# A nanobody for the helix-and-strand face of a nucleotidyltransferase domain

The target is a polymerase beta nucleotidyltransferase domain-containing protein from Ignavibacteria, possibly one domain of a longer chain. The binder is a nanobody, a single antibody domain that reaches its target mainly through three loops: CDR1, CDR2 and CDR3.

Target sequence: MKDERLNNIVKILIDKLHPKKLILFGSRGKEVASFNSDYDIAVDTNQISIREKRELKEKIDEIIGLHKFDLVFLKEVEKGFADLIQKTGKVIYER

Starting nanobody: EVQLVESGGGLVQPGGSLRLSCAASGFTSSFYAMAWFRQAPGKEREGVSGIRSSSGDTYYADSVKGRFTISSDNAKNTVYLQMNSLRPEDTAVYYCARVLFFISFDDLEENVEYWGKGTLVTVSS

Modelled complex:
């Protein structure tokens, strides 16, 4: 069965961020004990304002309901973490 | 404007091989993701194979694994489907498609941006 929620999130991210790349990755510490799916997405995009990030997360929160959504901007996190995501994550969009 | 033109279809005997080509034009930058679909008479269209050009990741329907190979030639903006060990049930119109994104093989079709015109493959003795 398709994950329609995840598909809708990805469409929103493409439309709003115009990213170079989207990567689906897992939260290692939290997945061991949960039935709920967590949505961990990393994005390679140009910097956007804190306000724009807040508005984007609010829109996504309306879709995800009780599920947890984490969005990581690859250009804004520690290089080792960004490299790990790129090595181990699944690229789901790239332009 | 993106255009997708398939070629290489035809009549082939069971056990034979064909190579389909899909020439893409209108891309402004790197190749995104491309896929092959097929539709047999009286059946729903189904995904056959997909490829991301940058990573080289490839995906196949279970019914074609080990027999079909998808590949790309970025210099020619062309995607190929090498079809070996063909069977009568492989008879279908084959479509090339540009896919905006996909998470798994099951969501390829819903995320197609552009479809080619299709090329007919007939596998018959």

Residues are numbered sequentially along each chain as shown, not by an antibody scheme.

What chemical problem does this site pose? It joins two unlike surfaces. One is a target helix with a greasy stripe (Leu6, Val10, Ile14) edged by polar and charged residues (Asp3, Glu4, Asn7, Lys11). The other is a target strand, Lys90 to Glu94, whose backbone can pair with a binder loop. A binder has to fill the grease, respect the charges and satisfy the strand at once.

Nothing here has been tested at the bench: the structures are computed, and each effect is called from a structure prediction model's own rating of the interface.

## 1. Trial 1: Asp106Gly

Q: Asp106 sits in the binder's CDR3, where it only grazes the target's Lys2. Should I expect Asp106Gly to boost binding?

A: No, expect a decline; the variant is predicted to bind worse. The model no longer settles on a clear placement for Gly106. Glycine has no side chain and loosens the backbone, so a less ordered loop is a possible reason. The starting nanobody remains the working design.

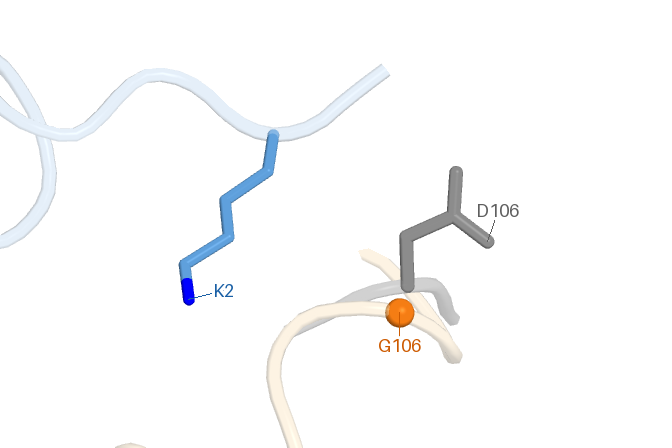
Close-up of Asp106Gly near the target's Lys2, with the old side chain in gray, the new one in orange and the target in blue. These views use one predicted model apiece and draw its polar contacts as dashes; a bond that most other predictions lack is treated as absent in the text.

## 2. Trial 2: Arg52Lys

Q: Arg52, in CDR2, lies against the target's Val91 and Ile92, and its side chain hydrogen-bonds to the backbone of Val91. In what direction, if any, would Arg52Lys move binding to the target?

A: Downward, by the model's prediction. Lys52 has no reliable position in the computed complex. Lysine keeps the positive charge but offers fewer hydrogen-bonding groups than arginine, which may be why charge alone does not suffice. The working design is unchanged.

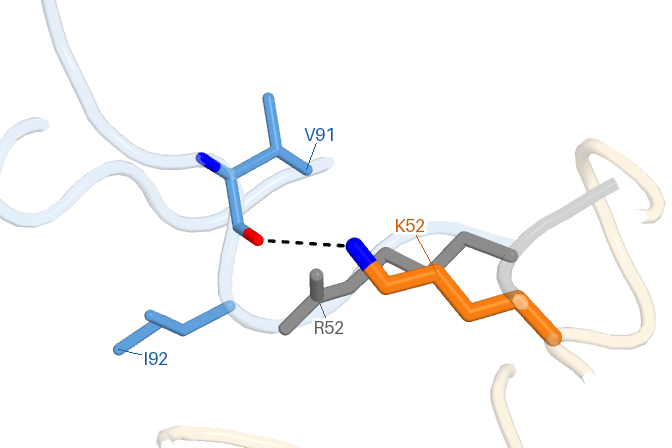
Close-up of Arg52Lys beside the target's Val91 and Ile92.

## 3. Trial 3: Phe101Glu, Asp106Asn, Asp107Gly and Glu110Ile

Q: All four mutations fall in CDR3. Phe101 nestles among the target's Asn7, Val10, Lys11, Ile14 and Tyr93. Asp106 brushes Lys2. Asp107 touches Lys2 and Asn7, with a hydrogen bond to Asn7. Glu110 forms a salt bridge with Lys2 but sits near the like-charged Glu4. Would you be so kind as to tell me whether this variant binds the target more tightly or more loosely than the working design?

A: More loosely, unfortunately, or so the model predicts. None of the four new residues is placed with confidence. Putting a charged glutamate where Phe101 met a greasy patch probably hurts, but the mutations came together and their shares cannot be separated. The working design stands.

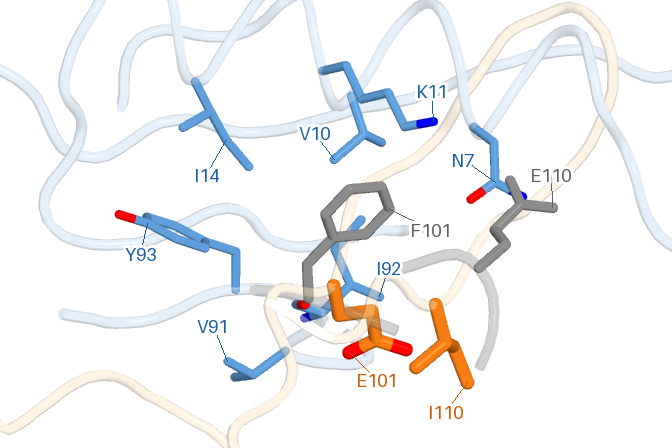
Close-up of Phe101Glu and Glu110Ile, with the variant laid onto the earlier design's pose, near target residues including Asn7, Val10, Lys11, Ile14 and Tyr93.

## 4. Trial 4: Tyr32Arg, Leu100Val, Phe102His and Ser104Ile

Q: Tyr32, in CDR1, rests on the target's Tyr93, Glu94 and Arg95. The others are in CDR3: Leu100 meets Ile14, Phe102 pairs backbone to backbone with Ile92, and Ser104 skims Lys90. Suppose someone swapped in all four. Would that be an upgrade for binding?

A: No, a downgrade is predicted. The model loses its grip on where all four residues go. Arg32 would bring a positive charge towards the target's Arg95, one plausible cost among several that cannot be untangled. Nothing is carried forward.

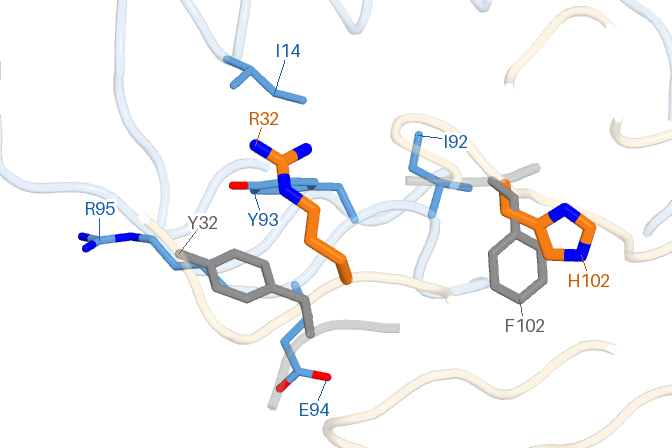
Close-up of Tyr32Arg and Phe102His near the target's Ile14, Ile92, Tyr93, Glu94 and Arg95.

## 5. Trial 5: Phe101Trp

Q: Phe101 is tested alone here. In the working design it still fills the space between the target's Asn7, Val10, Lys11, Ile14 and Tyr93. Could Phe101Trp boost the avidity of the binder for the target?

A: No, it likely reduces binding, according to the prediction. Trp101 finds no dependable position. Both side chains are aromatic and greasy, so size is the likelier trouble: tryptophan is larger and may not fit where phenylalanine does. Phe101 stays.

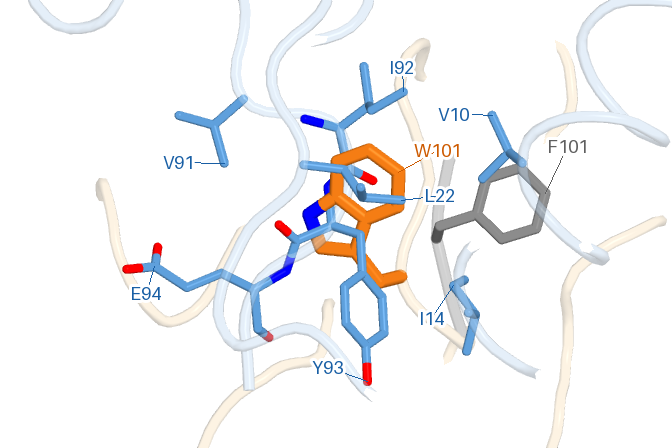
Close-up of Phe101Trp, with the variant laid onto the earlier design's pose, near target residues including Val10, Ile14, Ile92 and Tyr93.

## 6. Trial 6: Tyr59Asn

Q: Tyr59 belongs to CDR2 and has no lasting contact with the target. Does Tyr59Asn make this binder a weaker binder of the target?

A: No, predicted binding is about unchanged. Asn59 makes no lasting contact either, which fits a position that contributes little in this design. With no gain to keep, Tyr59 remains.

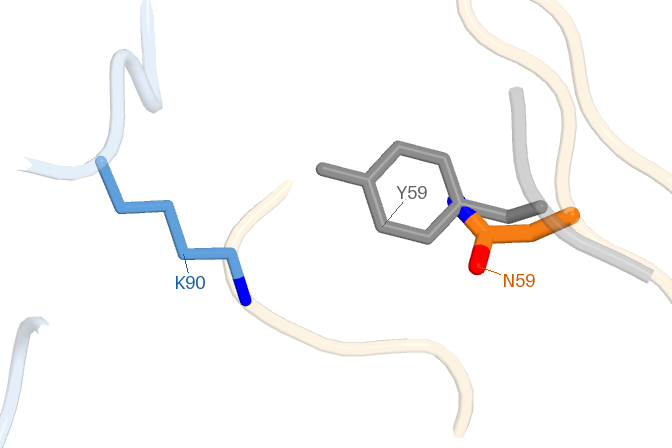
Close-up of Tyr59Asn, with the target's Lys90 drawn.

## 7. Trial 7: Ala33Phe

Q: Ala33 sits in CDR1 and makes no steady contact with the target. Should I expect Ala33Phe to boost binding?

A: Yes, a boost is likely, and the predicted gain is large. Yet Phe33 shows no steady contact of its own, and the neighbouring Tyr32 lets go of the target's Tyr93. The contacts therefore do not explain the gain. Ala33Phe is carried forward into the working design.

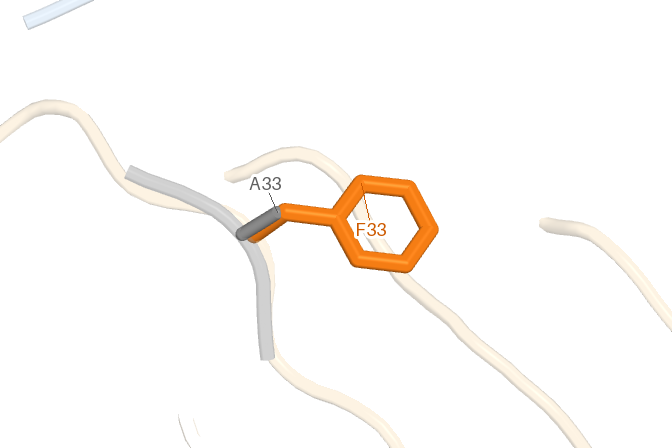
Close-up of Ala33Phe, with no target residue close enough to be drawn.

## 8. Trial 8: Tyr32Ser, Phe102Trp, Asp107Val and Val112Ala

Q: Tyr32 now only brushes the target's Glu94. In CDR3, Phe102 keeps its backbone pairing with Ile92, while Asp107 touches Lys2 and Asn7 and hydrogen-bonds to Asn7 and the backbone of Asp3. Val112 has no steady contact. In what direction, if any, would these four mutations together move binding to the target?

A: Upward, the model predicts, by a clear margin. Val107 now lies against Asp3, Glu4 and Asn7, and Trp102 keeps the backbone pairing. Ser32 still just brushes Glu94, and Ala112 touches nothing steadily. Elsewhere, Phe33 reaches Ile92 and Arg52 gains a salt bridge with Glu94, though it also nears the like-charged Lys21 and gives up its bond to Val91's backbone. Removing a negative charge beside Asp3 and Glu4 may help, but no single mutation can claim the credit. All four join the working design.

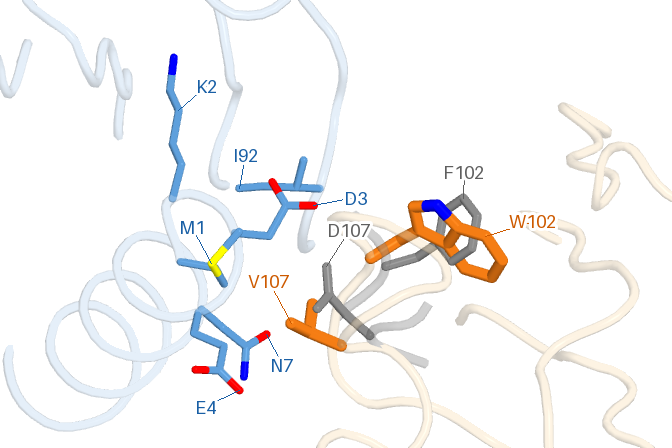
Close-up of Asp107Val and Phe102Trp near target residues including Lys2, Asp3, Glu4, Asn7 and Ile92.

## 9. Trial 9: Trp102Ile

Q: Trp102 pairs with the target's Ile92 through its backbone. Would you be so kind as to tell me whether the Trp102Ile variant binds the target more tightly or more loosely than the working design?

A: More loosely, by prediction. The backbone pairing survives, and Phe33 even picks up contact with Tyr93, so the listed contacts do not account for the loss. The change is in the side chain, and giving up tryptophan's large aromatic ring may be what costs. Trp102 stays.

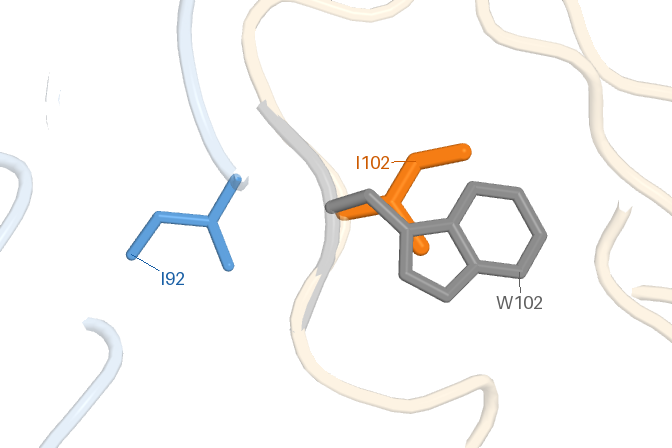
Close-up of Trp102Ile beside the target's Ile92.

## 10. Trial 10: Phe101His, Trp102Tyr, Ile103Val and Val107Ser

Q: This set rewrites the heart of CDR3. Phe101 lies among the target's Asn7, Val10, Lys11, Ile14 and Tyr93, Trp102 pairs with Ile92's backbone, Ile103 meets Leu6 and Asn7, and Val107 covers Asp3, Glu4 and Asn7. Suppose someone swapped in all four. Would that be an upgrade for binding?

A: No, a severe downgrade is predicted. His101 hydrogen-bonds to Asn7 but loses Lys11, and Ser107 keeps only Asn7. Tyr102 and Val103 hold their old contacts. Phe33 comes away from Ile92, although Arg52 gains hydrogen bonds to the backbones of Val91 and Ile92. More polar side chains at 101 and 107 probably suit the greasy contacts less well, though the set cannot be split. The working design stays as it was.

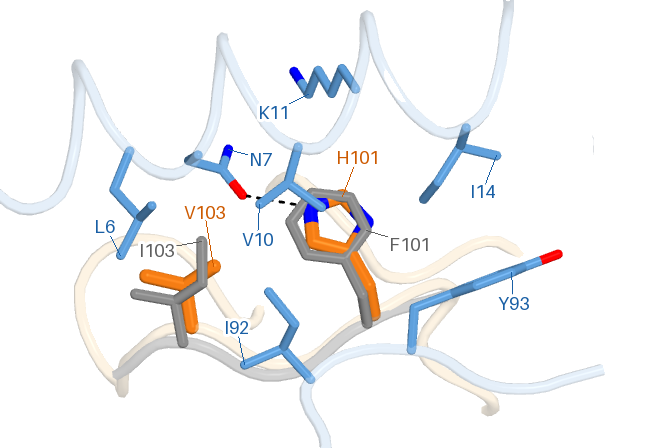
Close-up of Phe101His and Ile103Val near target residues including Leu6, Asn7, Val10, Ile14 and Tyr93.

## 11. Trial 11: Phe33Tyr, Leu100Pro, Phe101Ile and Asn111Thr

Q: Phe33 touches the target's Ile92, and Leu100 touches Ile14 and Tyr93. Phe101 keeps its five neighbours, Asn7, Val10, Lys11, Ile14 and Tyr93, while Asn111, also in CDR3, hydrogen-bonds to Asn7. Could this combination boost the avidity of the binder for the target?

A: No, it likely reduces binding, and the predicted drop is large. The model cannot firmly place any of the four replacements. Proline restricts the backbone, which might disturb CDR3, but the blame cannot be divided. No mutation is kept.

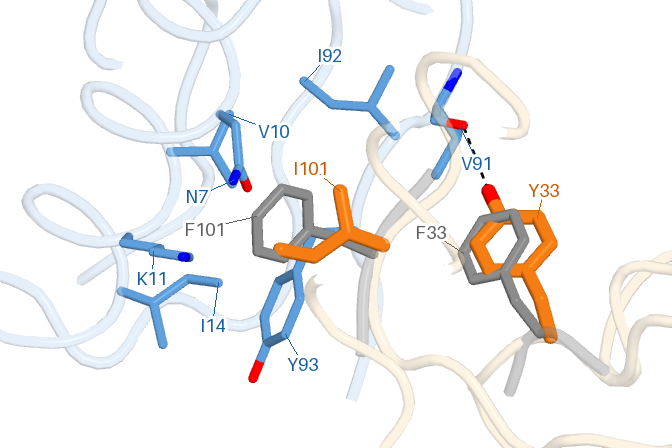
Close-up of Phe101Ile and Phe33Tyr near target residues including Val10, Ile14, Ile92 and Tyr93.

## 12. Trial 12: Phe33Ile

Q: Phe33 is now changed by itself; in the working design it rests on the target's Ile92. Does Phe33Ile make this binder a weaker binder of the target?

A: Yes, weaker, the model predicts. Ile33 holds no steady contact, and Arg52 trades its salt bridge with Glu94 for hydrogen bonds to the backbones of Val91 and Ile92. Phe31 gains contact with Arg95, which does not make up the difference. Isoleucine is greasy too, so the lost aromatic ring is the likelier reason. Phe33 stays.

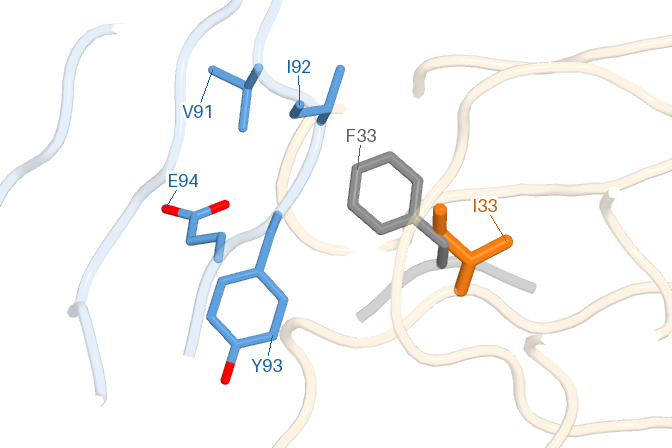
Close-up of Phe33Ile near the target's Val91, Ile92, Tyr93 and Glu94.

## 13. Trial 13: Arg52Ile and Phe101Trp

Q: Arg52 touches the target's Val91 and forms a salt bridge with Glu94, despite sitting near Lys21. Phe101 is still surrounded by Asn7, Val10, Lys11, Ile14 and Tyr93. Should I expect Arg52Ile with Phe101Trp to boost binding?

A: No, expect a steep decline in predicted binding. Neither new side chain has a trustworthy position. Isoleucine cannot form a salt bridge with Glu94, and tryptophan may again be too large, but this pair does not show which matters more. The working design is untouched.

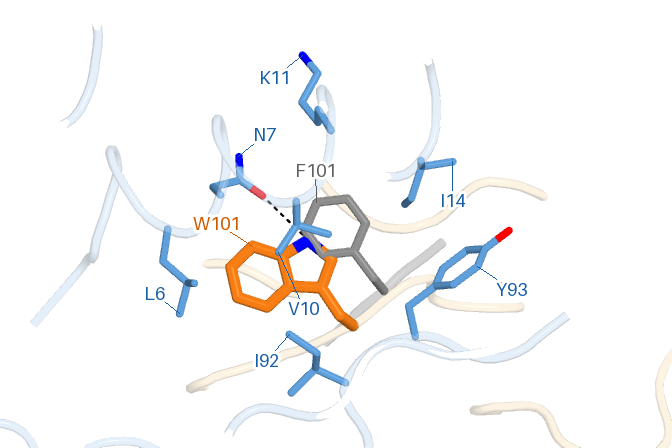
Close-up of Phe101Trp near target residues including Asn7, Val10, Lys11, Ile14 and Tyr93.

## 14. Trial 14: Arg52Val

Q: Here Arg52 is replaced alone, with the same contacts at stake: Val91, the salt bridge with Glu94 and the uneasy closeness to Lys21. In what direction, if any, would Arg52Val move binding to the target?

A: Downward, in the model's estimate. Val52 merely skims Val91. An uncharged side chain escapes Lys21 but also forfeits Glu94, and the second effect seems to weigh more. Arg52 stays.

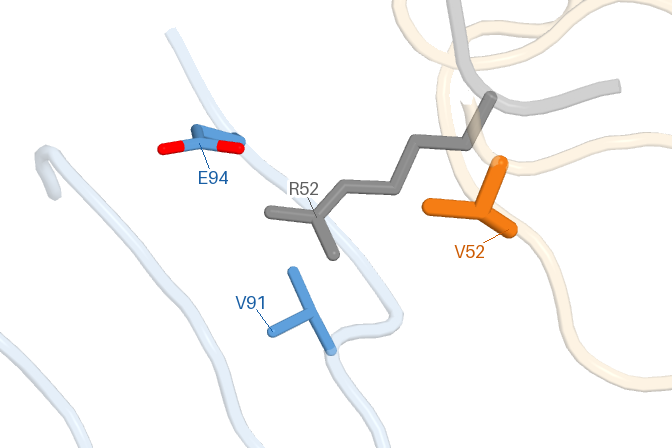
Close-up of Arg52Val beside the target's Val91 and Glu94.

## 15. Trial 15: Phe31Asn, Phe33Ile, Tyr59Trp and Asn111Tyr

Q: In CDR1, Phe31 skims the target's Glu94 and Phe33 rests on Ile92. In CDR2, Tyr59 now lies against Lys90. In CDR3, Asn111 hydrogen-bonds to Asn7. Would you be so kind as to tell me whether this variant binds the target more tightly or more loosely than the working design?

A: Much more loosely, the prediction says. All four new residues lack a settled position. Phe33Ile alone was predicted to cost less than this, so the other mutations probably add to the damage, though not in known shares. None is adopted.

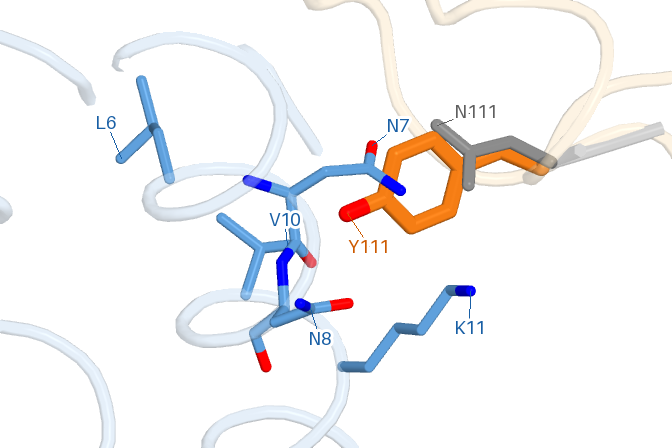
Close-up of Asn111Tyr, with the variant laid onto the earlier design's pose, near target residues including Leu6, Asn7, Val10 and Lys11.

## 16. Trial 16: Phe33Leu, Val99Ile, Trp102Phe and Val107Asp

Q: Phe33 touches the target's Ile92, Trp102 pairs with that residue's backbone, and Val107 covers Asp3, Glu4 and Asn7. Val99, in CDR3, has no steady contact. Suppose someone swapped in all four. Would that be an upgrade for binding?

A: No, a marked downgrade is predicted. Leu33 loses Ile92, and Arg52 loses its salt bridge with Glu94. Phe102 keeps the pairing and adds Lys90, while Asp107 touches Lys2 and Asn7, with a hydrogen bond to Asn7. Ile99 still touches nothing steadily. Restoring a negative charge near Asp3 and Glu4 may contribute, but the mutations are not separated. The working design holds.

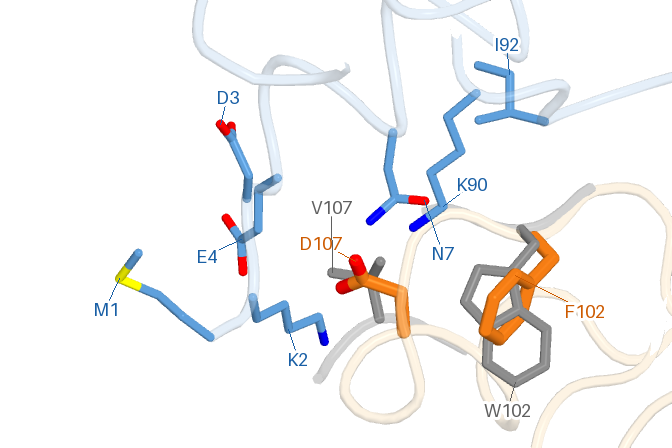
Close-up of Val107Asp and Trp102Phe near target residues including Lys2, Asp3, Glu4, Asn7, Lys90 and Ile92.

## 17. Trial 17: Val99Ile and Glu110Asp

Q: Val99 again has no steady contact. Glu110 hydrogen-bonds to the target's Asn7 and forms a salt bridge with Lys11, but sits close to the like-charged Glu4. Could Val99Ile with Glu110Asp boost the avidity of the binder for the target?

A: Yes, it likely boosts binding, with a clear predicted gain. Ile99 makes no steady contact, and Asp110 only grazes Asn7 and Lys11. The shorter acid may ease the repulsion from Glu4, but contacts are lost overall and the two mutations are not separated, so the cause stays open. Both are carried forward.

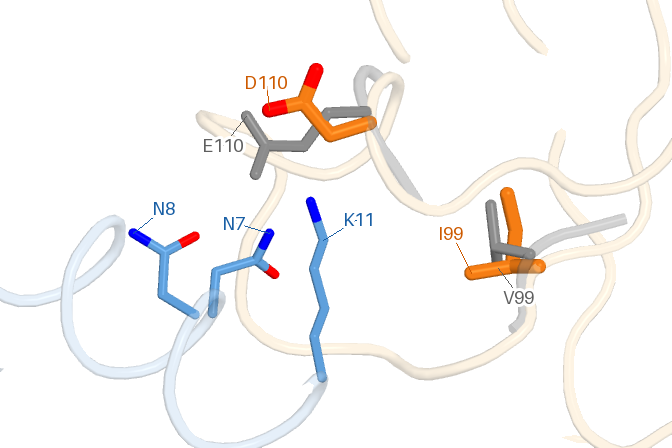
Close-up of Glu110Asp and Val99Ile near the target's Asn7, Asn8 and Lys11.

## The best design

The last working design is the best overall, with predicted binding far better than the start. It carries Tyr32Ser, Ala33Phe, Val99Ile, Phe102Trp, Asp107Val, Glu110Asp and Val112Ala.

Final nanobody: EVQLVESGGGLVQPGGSLRLSCAASGFTSSFSFMAWFRQAPGKEREGVSGIRSSSGDTYYADSVKGRFTISSDNAKNTVYLQMNSLRPEDTAVYYCARILFWISFDVLEDNAEYWGKGTLVTVSS

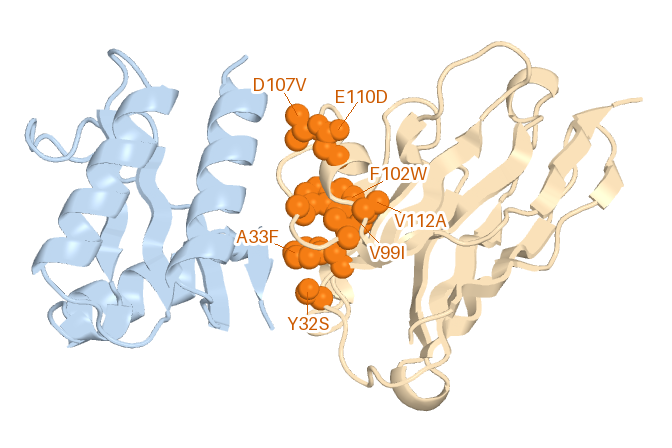
The whole final complex, with the target in pale blue, the binder in pale orange and the side chains that differ from the start as orange spheres.

## What this target wants from a binder

Q: Which binder positions carry the interface, and what does each need?

A: The predictions favor phenylalanine at 101, set against the target's Val10, Ile14 and Tyr93; tryptophan alone did worse, and glutamate, histidine and isoleucine all appeared in losing sets. They favor phenylalanine at 33 over alanine or isoleucine, each compared singly. At 52 they favor arginine, which can reach both Val91 and Glu94; lysine and valine each fell short alone. At 102, beside Ile92, tryptophan beats isoleucine, while its advantage over other aromatics rests on mixed sets.

Q: What about the acidic end of the target's helix?

A: Valine at 107, near Asp3 and Glu4, looks favorable, though it was only ever tested in company. So was aspartate at 110. At 106, aspartate is preferred to glycine in the starting design, even though it ends up near Asp3.

Q: What should a designer avoid?

A: The predictions advise against polar or oversized replacements at 101, loss of the aromatic ring at 33 and loss of arginine at 52. Keeping the backbone pairing with Ile92 is sensible but not sufficient, since weaker variants kept it too.